# Side chains and strand edges in a minibinder for a bacterial acyltransferase

The site on this bacterial acyltransferase poses a mixed chemical problem. Short strands rich in hydrophobic residues lie beside loops carrying glutamate, arginine and proline. A binder has to cover nonpolar surface while compensating any polar groups that it takes away from water.

Target sequence, possibly a single domain of the enzyme: MNGALVMAEERIEIGSHCLISWNVGIADSDFHPLAPAQRIIDAHALAPFFKDRPPRPALRTAPVIISDNVWIGMNAIILKGVTIGENSVVAAGAVVTKSVPANVVVAGNPAVVTKQLDAS

Starting minibinder, 93 residues: GPIFRLKFNGLVVDLFDDGNVITLRLVSDKPLDTSRVTVRLREQDGYLRIALYYEDDNGDVIRGEEFVRKPDGRPRFRVEESDRSLTVTITFN

Folding the sequences together gives this model.
């Protein structure tokens, strides 16, 4: 891993023989609630000036699994609940919002399959 | 189990979040030169930011930051080393 940012709340697994390039982000949570009222509560819970802060609202999480022999290009982002199948390539700058099959290249934001790889 | 696991050239890096105890554990299948491991800890925005750097004998590098919810209280650190492992335990009281 070369300068990757990993935000783990529930579970992030990275398999063997992976190449993870610079400035890759991997997170298994939403960081903050989507519901606006819950986000206000979260902001109060995180405010450094309050001594009597409320507890943080529960965050939505889903595991991230990076399978074996995956190559993640620089500046790519892997979002919660994504499994990246073995031997696959995440192109530089891609934002992966959905699981990726084995033996493919994905690119773009949101990332989509752009190529099938020969596993031989 | 761990909230984060990385397998890296015979090294397994685990991060455990057990409420008031956060544990970073490195276990190797060969002798581990712990002088090549750097762990830095900072609080940021309600998270404990754990920066890990390790370079193995082949020049392959782990350089990453793990963020975990910071427990309430003040941290107390314990580092345990063996021939093939490094464990950093952070207890919040």
């Amino acid at each position: 891993m070369n300068g990757a940012l990993v935000m783990a709340e529930e579970r992030i697994e990275i398999g063997s023989h992976c190449l993870i390039s610079w400035n890759v982000g991997i997170a298994d949570s939403d960081f903050h609630p989507l519901a606006p009222a819950q986000r206000i509560i979260d902001a109060h819970a995180l405010a450094p000036f309050f001594k009597d802060r409320p507890p943080r609202p529960a965050l939505r999480t889903a595991p991230v699994i990076i399978s074996d022999n995956v190559w993640i290009g620089m500046n790519a982002i892997i979002l919660k609940g994504v499994t990246i199948g073995e031997n696959s390539v995440v192109a530089a700058g891609a934002v992966v919002t959905k699981s990726v099959p084995a033996n493919v290249v994905v690119a773009g934001n949101p990332a989509v399959v752009t190529k099938q790889l020969d596993a031989s | 189990g761990p909230i984060f696991r990385l397998k890296f050239n015979g090294l397994v890096v685990d991060l455990f979040d057990d409420g008031n105890v956060i544990t970073l554990r490195l276990v190797s299948d060969k002798p581990l030169d712990t002088s090549r491991v750097t762990v830095r800890l900072r609080e940021q925005d309600g998270y404990l930011r754990i920066a890990l750097y390790y370079e193995d004998d082949n020049g392959d590098v782990i350089r990453g930051e793990e963020f975990v919810r910071k427990p309430d209280g003040r941290p107390r650190f314990r580092v345990e080393e063996s021939d093939r492992s490094l464990t950093v335990t952070i207890t919040f009281n």

All structures and binding effects described here were computed, and none was measured in a laboratory. The variants form a ranked series, each made from the best design so far and compared with it. Substitutions always refer to the binder, and target residues are labelled as such.

## 1. I62T

I62T, in binder strand 6, was predicted to weaken binding. Threonine kept the branched shape of isoleucine but was smaller and more polar. Neither version could be placed reliably on the target, so no contact explained the loss, and I62 stayed.

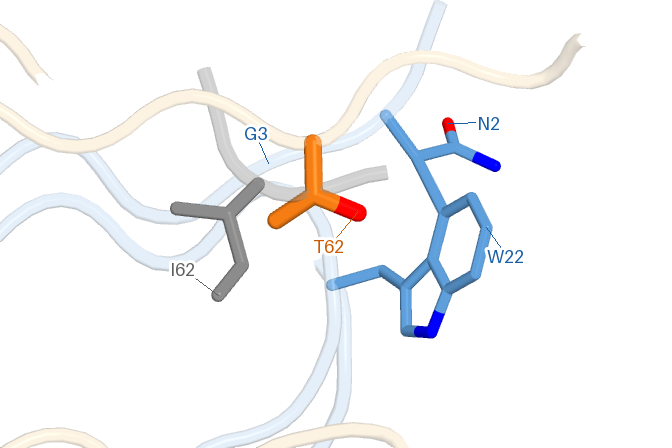
I62T near target N2, G3 and W22, with the old binder laid onto the new pose, the old side chain in gray, the new one in orange and target residues in blue. Dashes in these pictures mark polar contacts in a single prediction; the text goes by what most predictions agree on, which may be fewer bonds.

## 2. I62M

I62M left predicted affinity about the same. Methionine offered a more flexible hydrophobic side chain at the same position, but the binding mode remained uncertain. The starting sequence was still the best design so far.

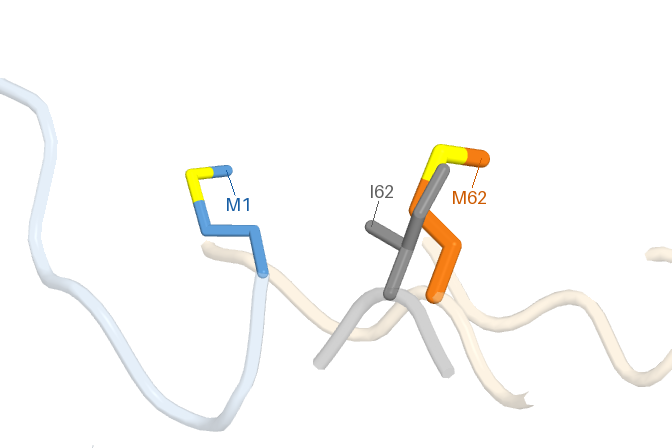
I62M shown with target M1.

## 3. Y47F

Y47F, in strand 5, was disfavored by the calculation. It removed the tyrosine hydroxyl and preserved the aromatic ring. With no dependable model of either complex, the loss could not be traced to a target contact. Y47 was retained.

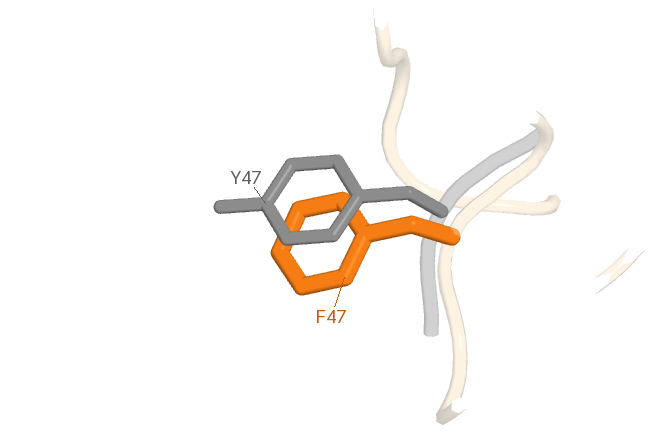
Y47F with the old binder laid onto the new pose and no target residue near enough to draw.

## 4. R63D

With R63D, in strand 6, predicted affinity increased. The arginine version had no well-defined placement, whereas D63 formed backbone-to-backbone hydrogen bonds with target M1, G3 and A4, aligning the strand with the start of the target chain.

Those bonds did not involve the carboxylate, so the side chain probably helped indirectly. A shorter residue without a positive charge may have let the backbones approach more easily. R63D was carried forward.

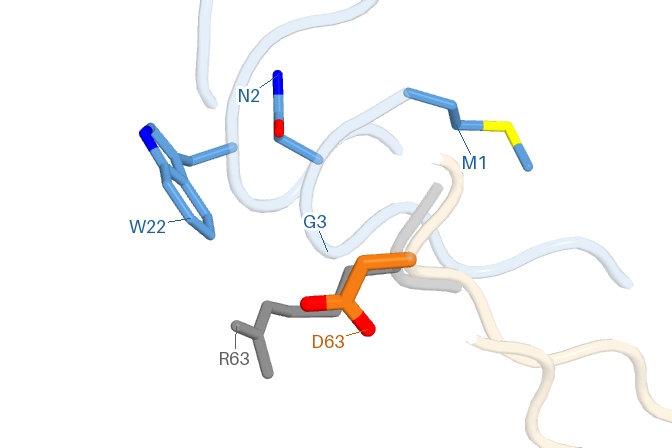
R63D shown with target M1, N2, G3 and W22.

## 5. K7R

K7R, in strand 1, made no appreciable difference to predicted binding. Both residues hydrogen bonded through their backbone to the backbone of target I14, an interaction that either basic side chain could support. K7 stayed.

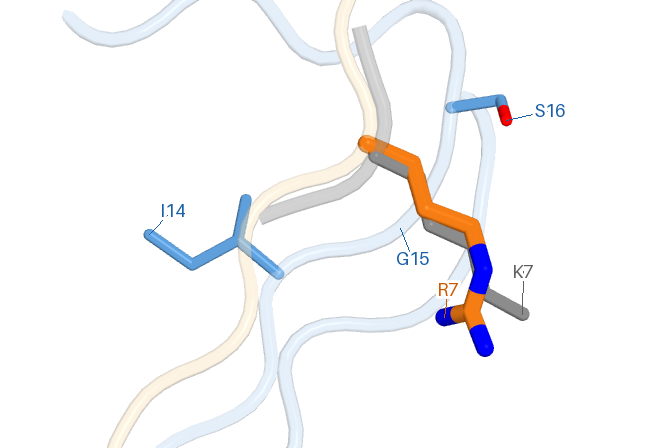
K7R alongside target I14, G15 and S16.

## 6. F4I

F4I, also in strand 1, was predicted to diminish binding. F4 had rested against target V6, I12 and I14, and with isoleucine the model no longer settled on a reliable complex. The phenyl ring probably spanned this hydrophobic patch in a way that a smaller, branched side chain could not. F4 was kept.

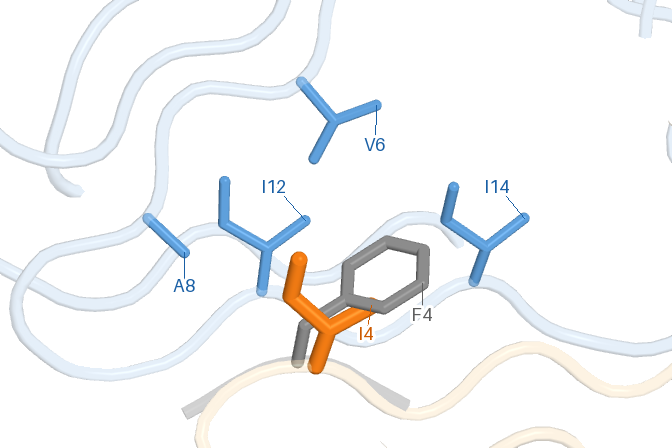
F4I shown with target V6, A8, I12 and I14.

## 7. G64V

The calculation favored G64V, in strand 6. Glycine had only grazed target M1 and A4, while valine packed against both and reached target V6. Farther along the strand, binder R69 gained contact with target R56.

Valine plausibly filled nonpolar space that glycine left empty, and its preference for extended backbone geometry may have steadied the strand. G64V joined R63D in the best design so far.

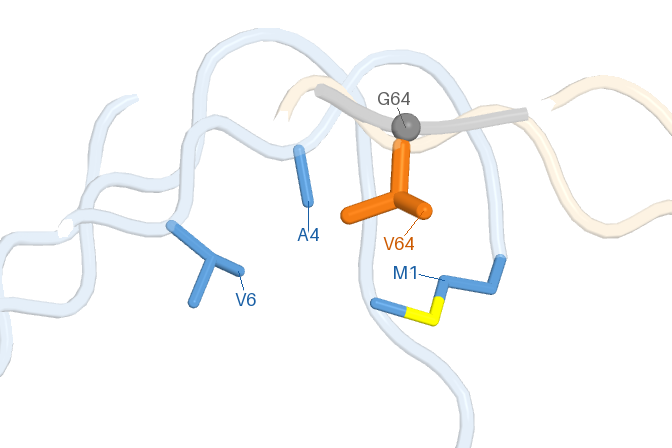
G64V alongside target M1, A4 and V6.

## 8. E66I

E66I, in strand 6, was predicted to strengthen binding by a large margin. Glutamate had made only marginal contact with target V6, whereas isoleucine packed against it. Binder Y47 also came to rest against target R56.

Side chains alternate between the faces of a strand, so position 66 pointed the same way as V64. A likely explanation is that isoleucine extended this hydrophobic face and removed a charge that was costly to bury beside it. E66I was carried forward.

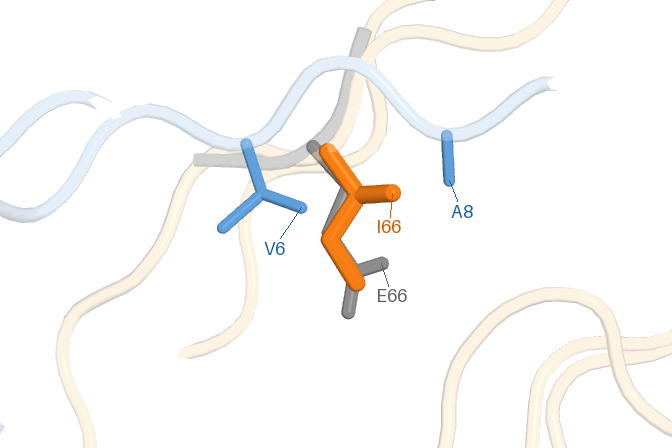
E66I shown with target V6 and A8.

## 9. R5V

Predicted affinity held steady with R5V, in strand 1. The backbone hydrogen bonds to target I12 and I14 persisted, valine added contact with target E13, and the backbone of binder P2 gained a hydrogen bond to target R11. The extra contacts brought no net advantage, suggesting that this position served mainly through its backbone. R5 remained.

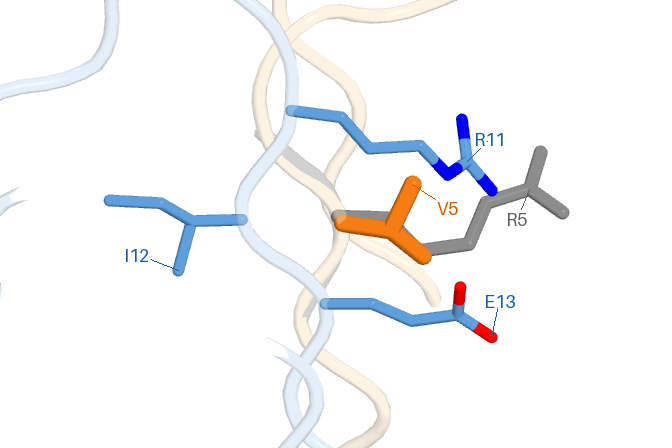
R5V alongside target R11, I12 and E13.

## 10. D72R

D72R, in a binder loop, was about neutral in the calculation. Aspartate had no persistent target contact, and arginine only brushed target R53. The position probably lay too far toward the solvent for even a charge reversal to matter much alone. The substitution was not kept from this trial.

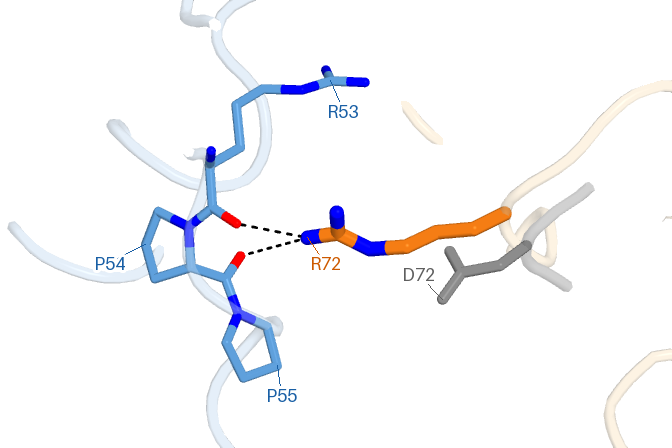
D72R shown with target R53, P54 and P55.

## 11. F77V

F77V, in strand 7, left predicted binding essentially unchanged. Neither residue engaged the target consistently, which fit the indifference to losing a large ring here. F77 stayed.

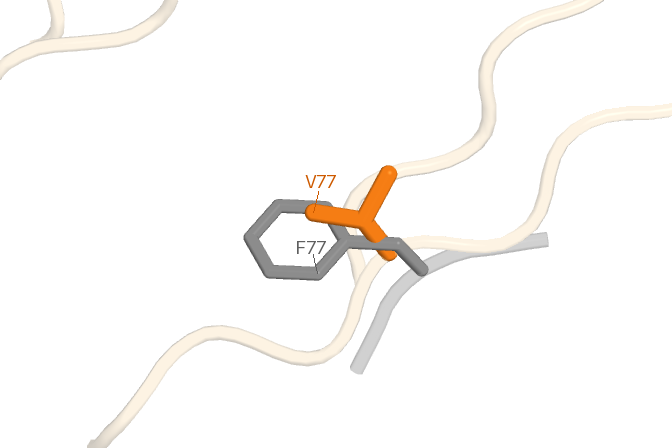
F77V, with no target residue close enough to be shown.

## 12. E65F

The calculation neither favored nor disfavored E65F, in strand 6. Both residues made backbone hydrogen bonds with target V6 and A4 and lay against target L5. This side chain pointed away from the face carrying V64 and I66, which may explain why replacing glutamate with a hydrophobic residue did not have the effect seen next door. E65 was retained.

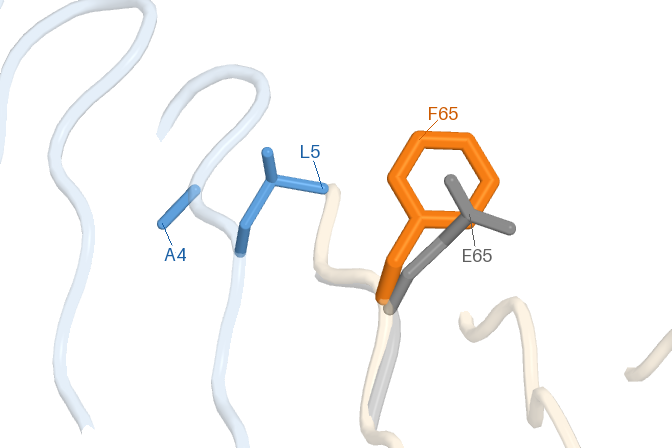
E65F alongside target A4 and L5.

## 13. G46M

G46M, in the loop before strand 5, produced no clear shift in predicted affinity. Methionine turned a glancing contact with target L46, a helix residue, into closer packing, but binder Y47 lost its contact with target R56. The changes may have offset each other, or both may have mattered little. G46 stayed.

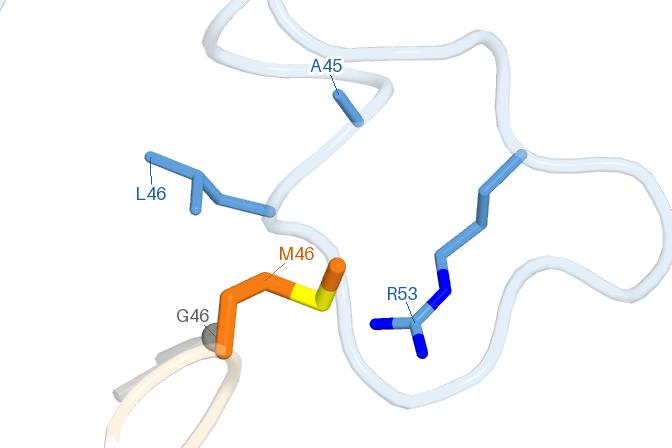
Binder G46M shown with target A45, L46 and R53.

## 14. D17K, R49V and D72R

Together, D17K, R49V and D72R were predicted to boost binding. Position 17 in strand 2 and position 49 in strand 5 had no lasting target contact before or after. Unlike D72, R72 skimmed target R53, P54 and P55, and binder R69 gained a hydrogen bond to the backbone of target R56.

D72R alone had been neutral and the other substitutions were not tested separately, so none could take the credit. A shift in the binder's charge distribution or sheet stability was possible, but the contacts did not settle the cause. All three were carried forward.

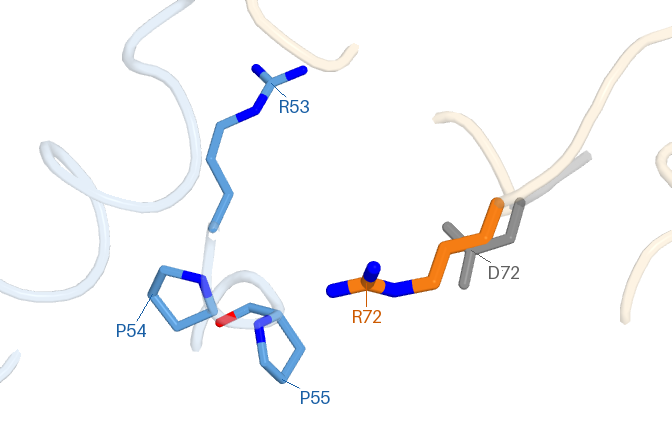
D72R, one of this trial's substitutions, with target R53, P54 and P55.

## 15. K7R

Repeated on the new best design so far, K7R again left predicted affinity level. The backbone hydrogen bond with target I14 was present with either residue, reinforcing the view that lysine and arginine were interchangeable here. K7 was kept.

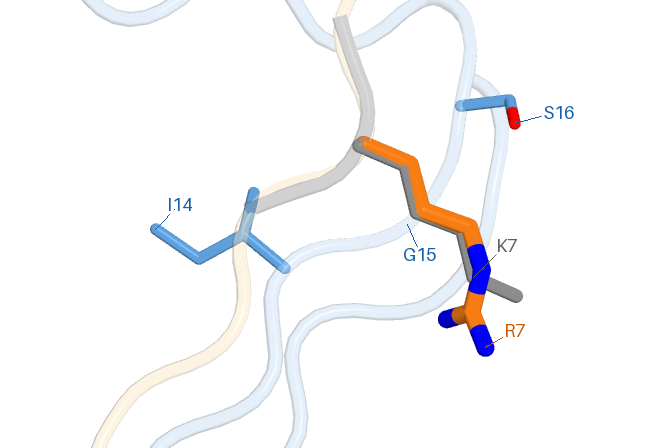
K7R shown with target I14, G15 and S16.

## 16. R69N

R69N, in strand 6, had little net effect on predicted binding. Arginine had packed against target E9 and L59 and hydrogen bonded to the backbone of target R56 and P57. Asparagine made only faint contact with target E9 and R56, and binder Y47 no longer packed against target R56.

R69 had also held its positive charge near that of target R56, so relief of repulsion may have balanced the lost interactions. A residue with many contacts is not necessarily indispensable. R69 remained in the design.

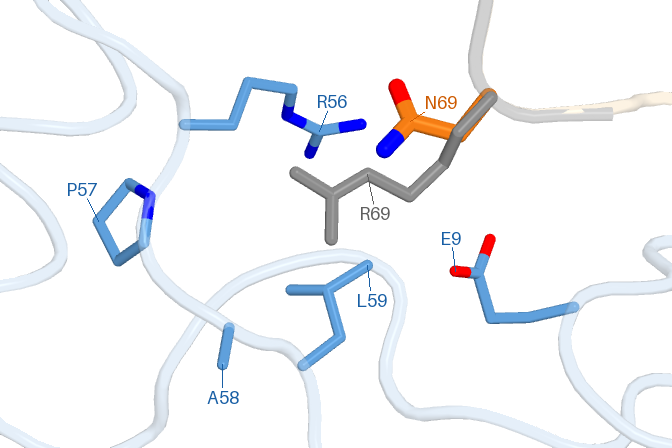
R69N alongside target E9, R56, P57, A58 and L59.

## 17. R72M

With R72M, predicted binding was much as before. Methionine gave up the light contacts that this loop residue had made with target R53, P54 and P55. That suggested the gain in trial 14 did not require those contacts or a positive charge here. R72 stayed.

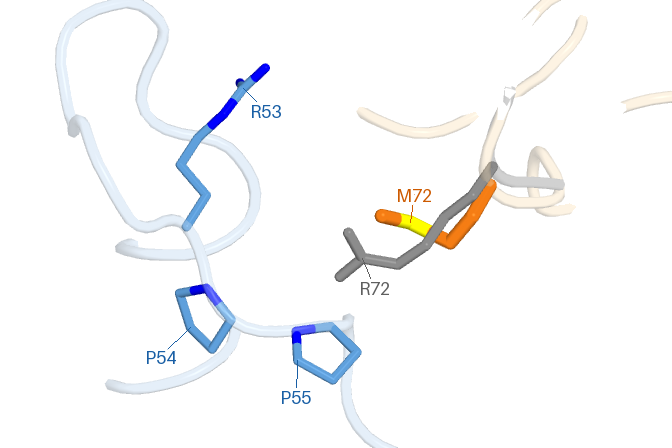
R72M shown with target R53, P54 and P55.

## 18. F4T, G46Q and D63S

With F4T, G46Q and D63S combined, predicted affinity decreased sharply. Where F4 had packed against target V6, I12 and I14, threonine only grazed target V6, A8 and I12. Q46 made closer contact with target L46 than glycine had. S63 kept the backbone hydrogen bonds of D63 but lost its packing against target N2 and G3.

Elsewhere, binder R69 gained a salt bridge with target E9 but lost its hydrogen bonds to the backbone of target R56 and P57, and binder Y47 lost its packing against target R56. Removing the F4 ring was a plausible contributor, given trial 6, but the effects could not be separated. None of the substitutions was kept.

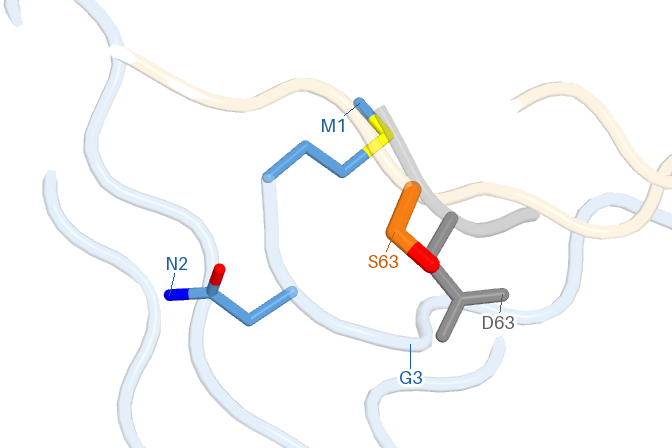
D63S, one of this trial's substitutions, with target M1, N2 and G3.

## The final design and what the target wants

The best design overall came from trial 14 and carried D17K, R49V, R63D, G64V, E66I and D72R. Its predicted binding was far better than that of the start, and its interface was modelled with confidence.

Final sequence: GPIFRLKFNGLVVDLFKDGNVITLRLVSDKPLDTSRVTVRLREQDGYLVIALYYEDDNGDVIDVEIFVRKPRGRPRFRVEESDRSLTVTITFN

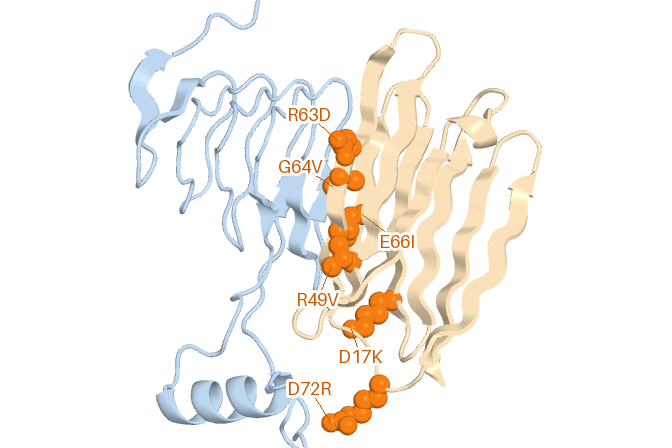
The whole final complex, with the target in pale blue, the binder in pale orange and side chains that differ from the start as orange spheres.

The predictions favor a binder that pairs backbone to backbone with the target along two strands. In strand 1, binder I3, R5 and K7 bonded to the stretch at target I12 and I14. In strand 6, binder V61, D63, E65 and F67 ran along target M1 to A8. The side-chain changes tried at positions 5, 7 and 65 preserved this pairing and were neutral, while position 63 did better with aspartate than with arginine.

Around that pairing, the predictions favor well-fitted hydrophobic side chains: an aromatic ring at binder position 4 against target V6, I12 and I14, and branched nonpolar residues at 64 and 66 beside target V6. Binder I3, L6, Y47 and F67 supplied further packing. By contrast, changing the contacts at binder positions 46, 69 or 72 individually made little predicted difference.

The calculations argue against shrinking F4, leaving glycine at 64, or placing arginine at 63 or glutamate at 66. I62T and Y47F were also disfavored, though only in a background with no reliable binding mode. Overall, they favor keeping the paired backbones intact and the binder face that meets target V6 filled and nonpolar.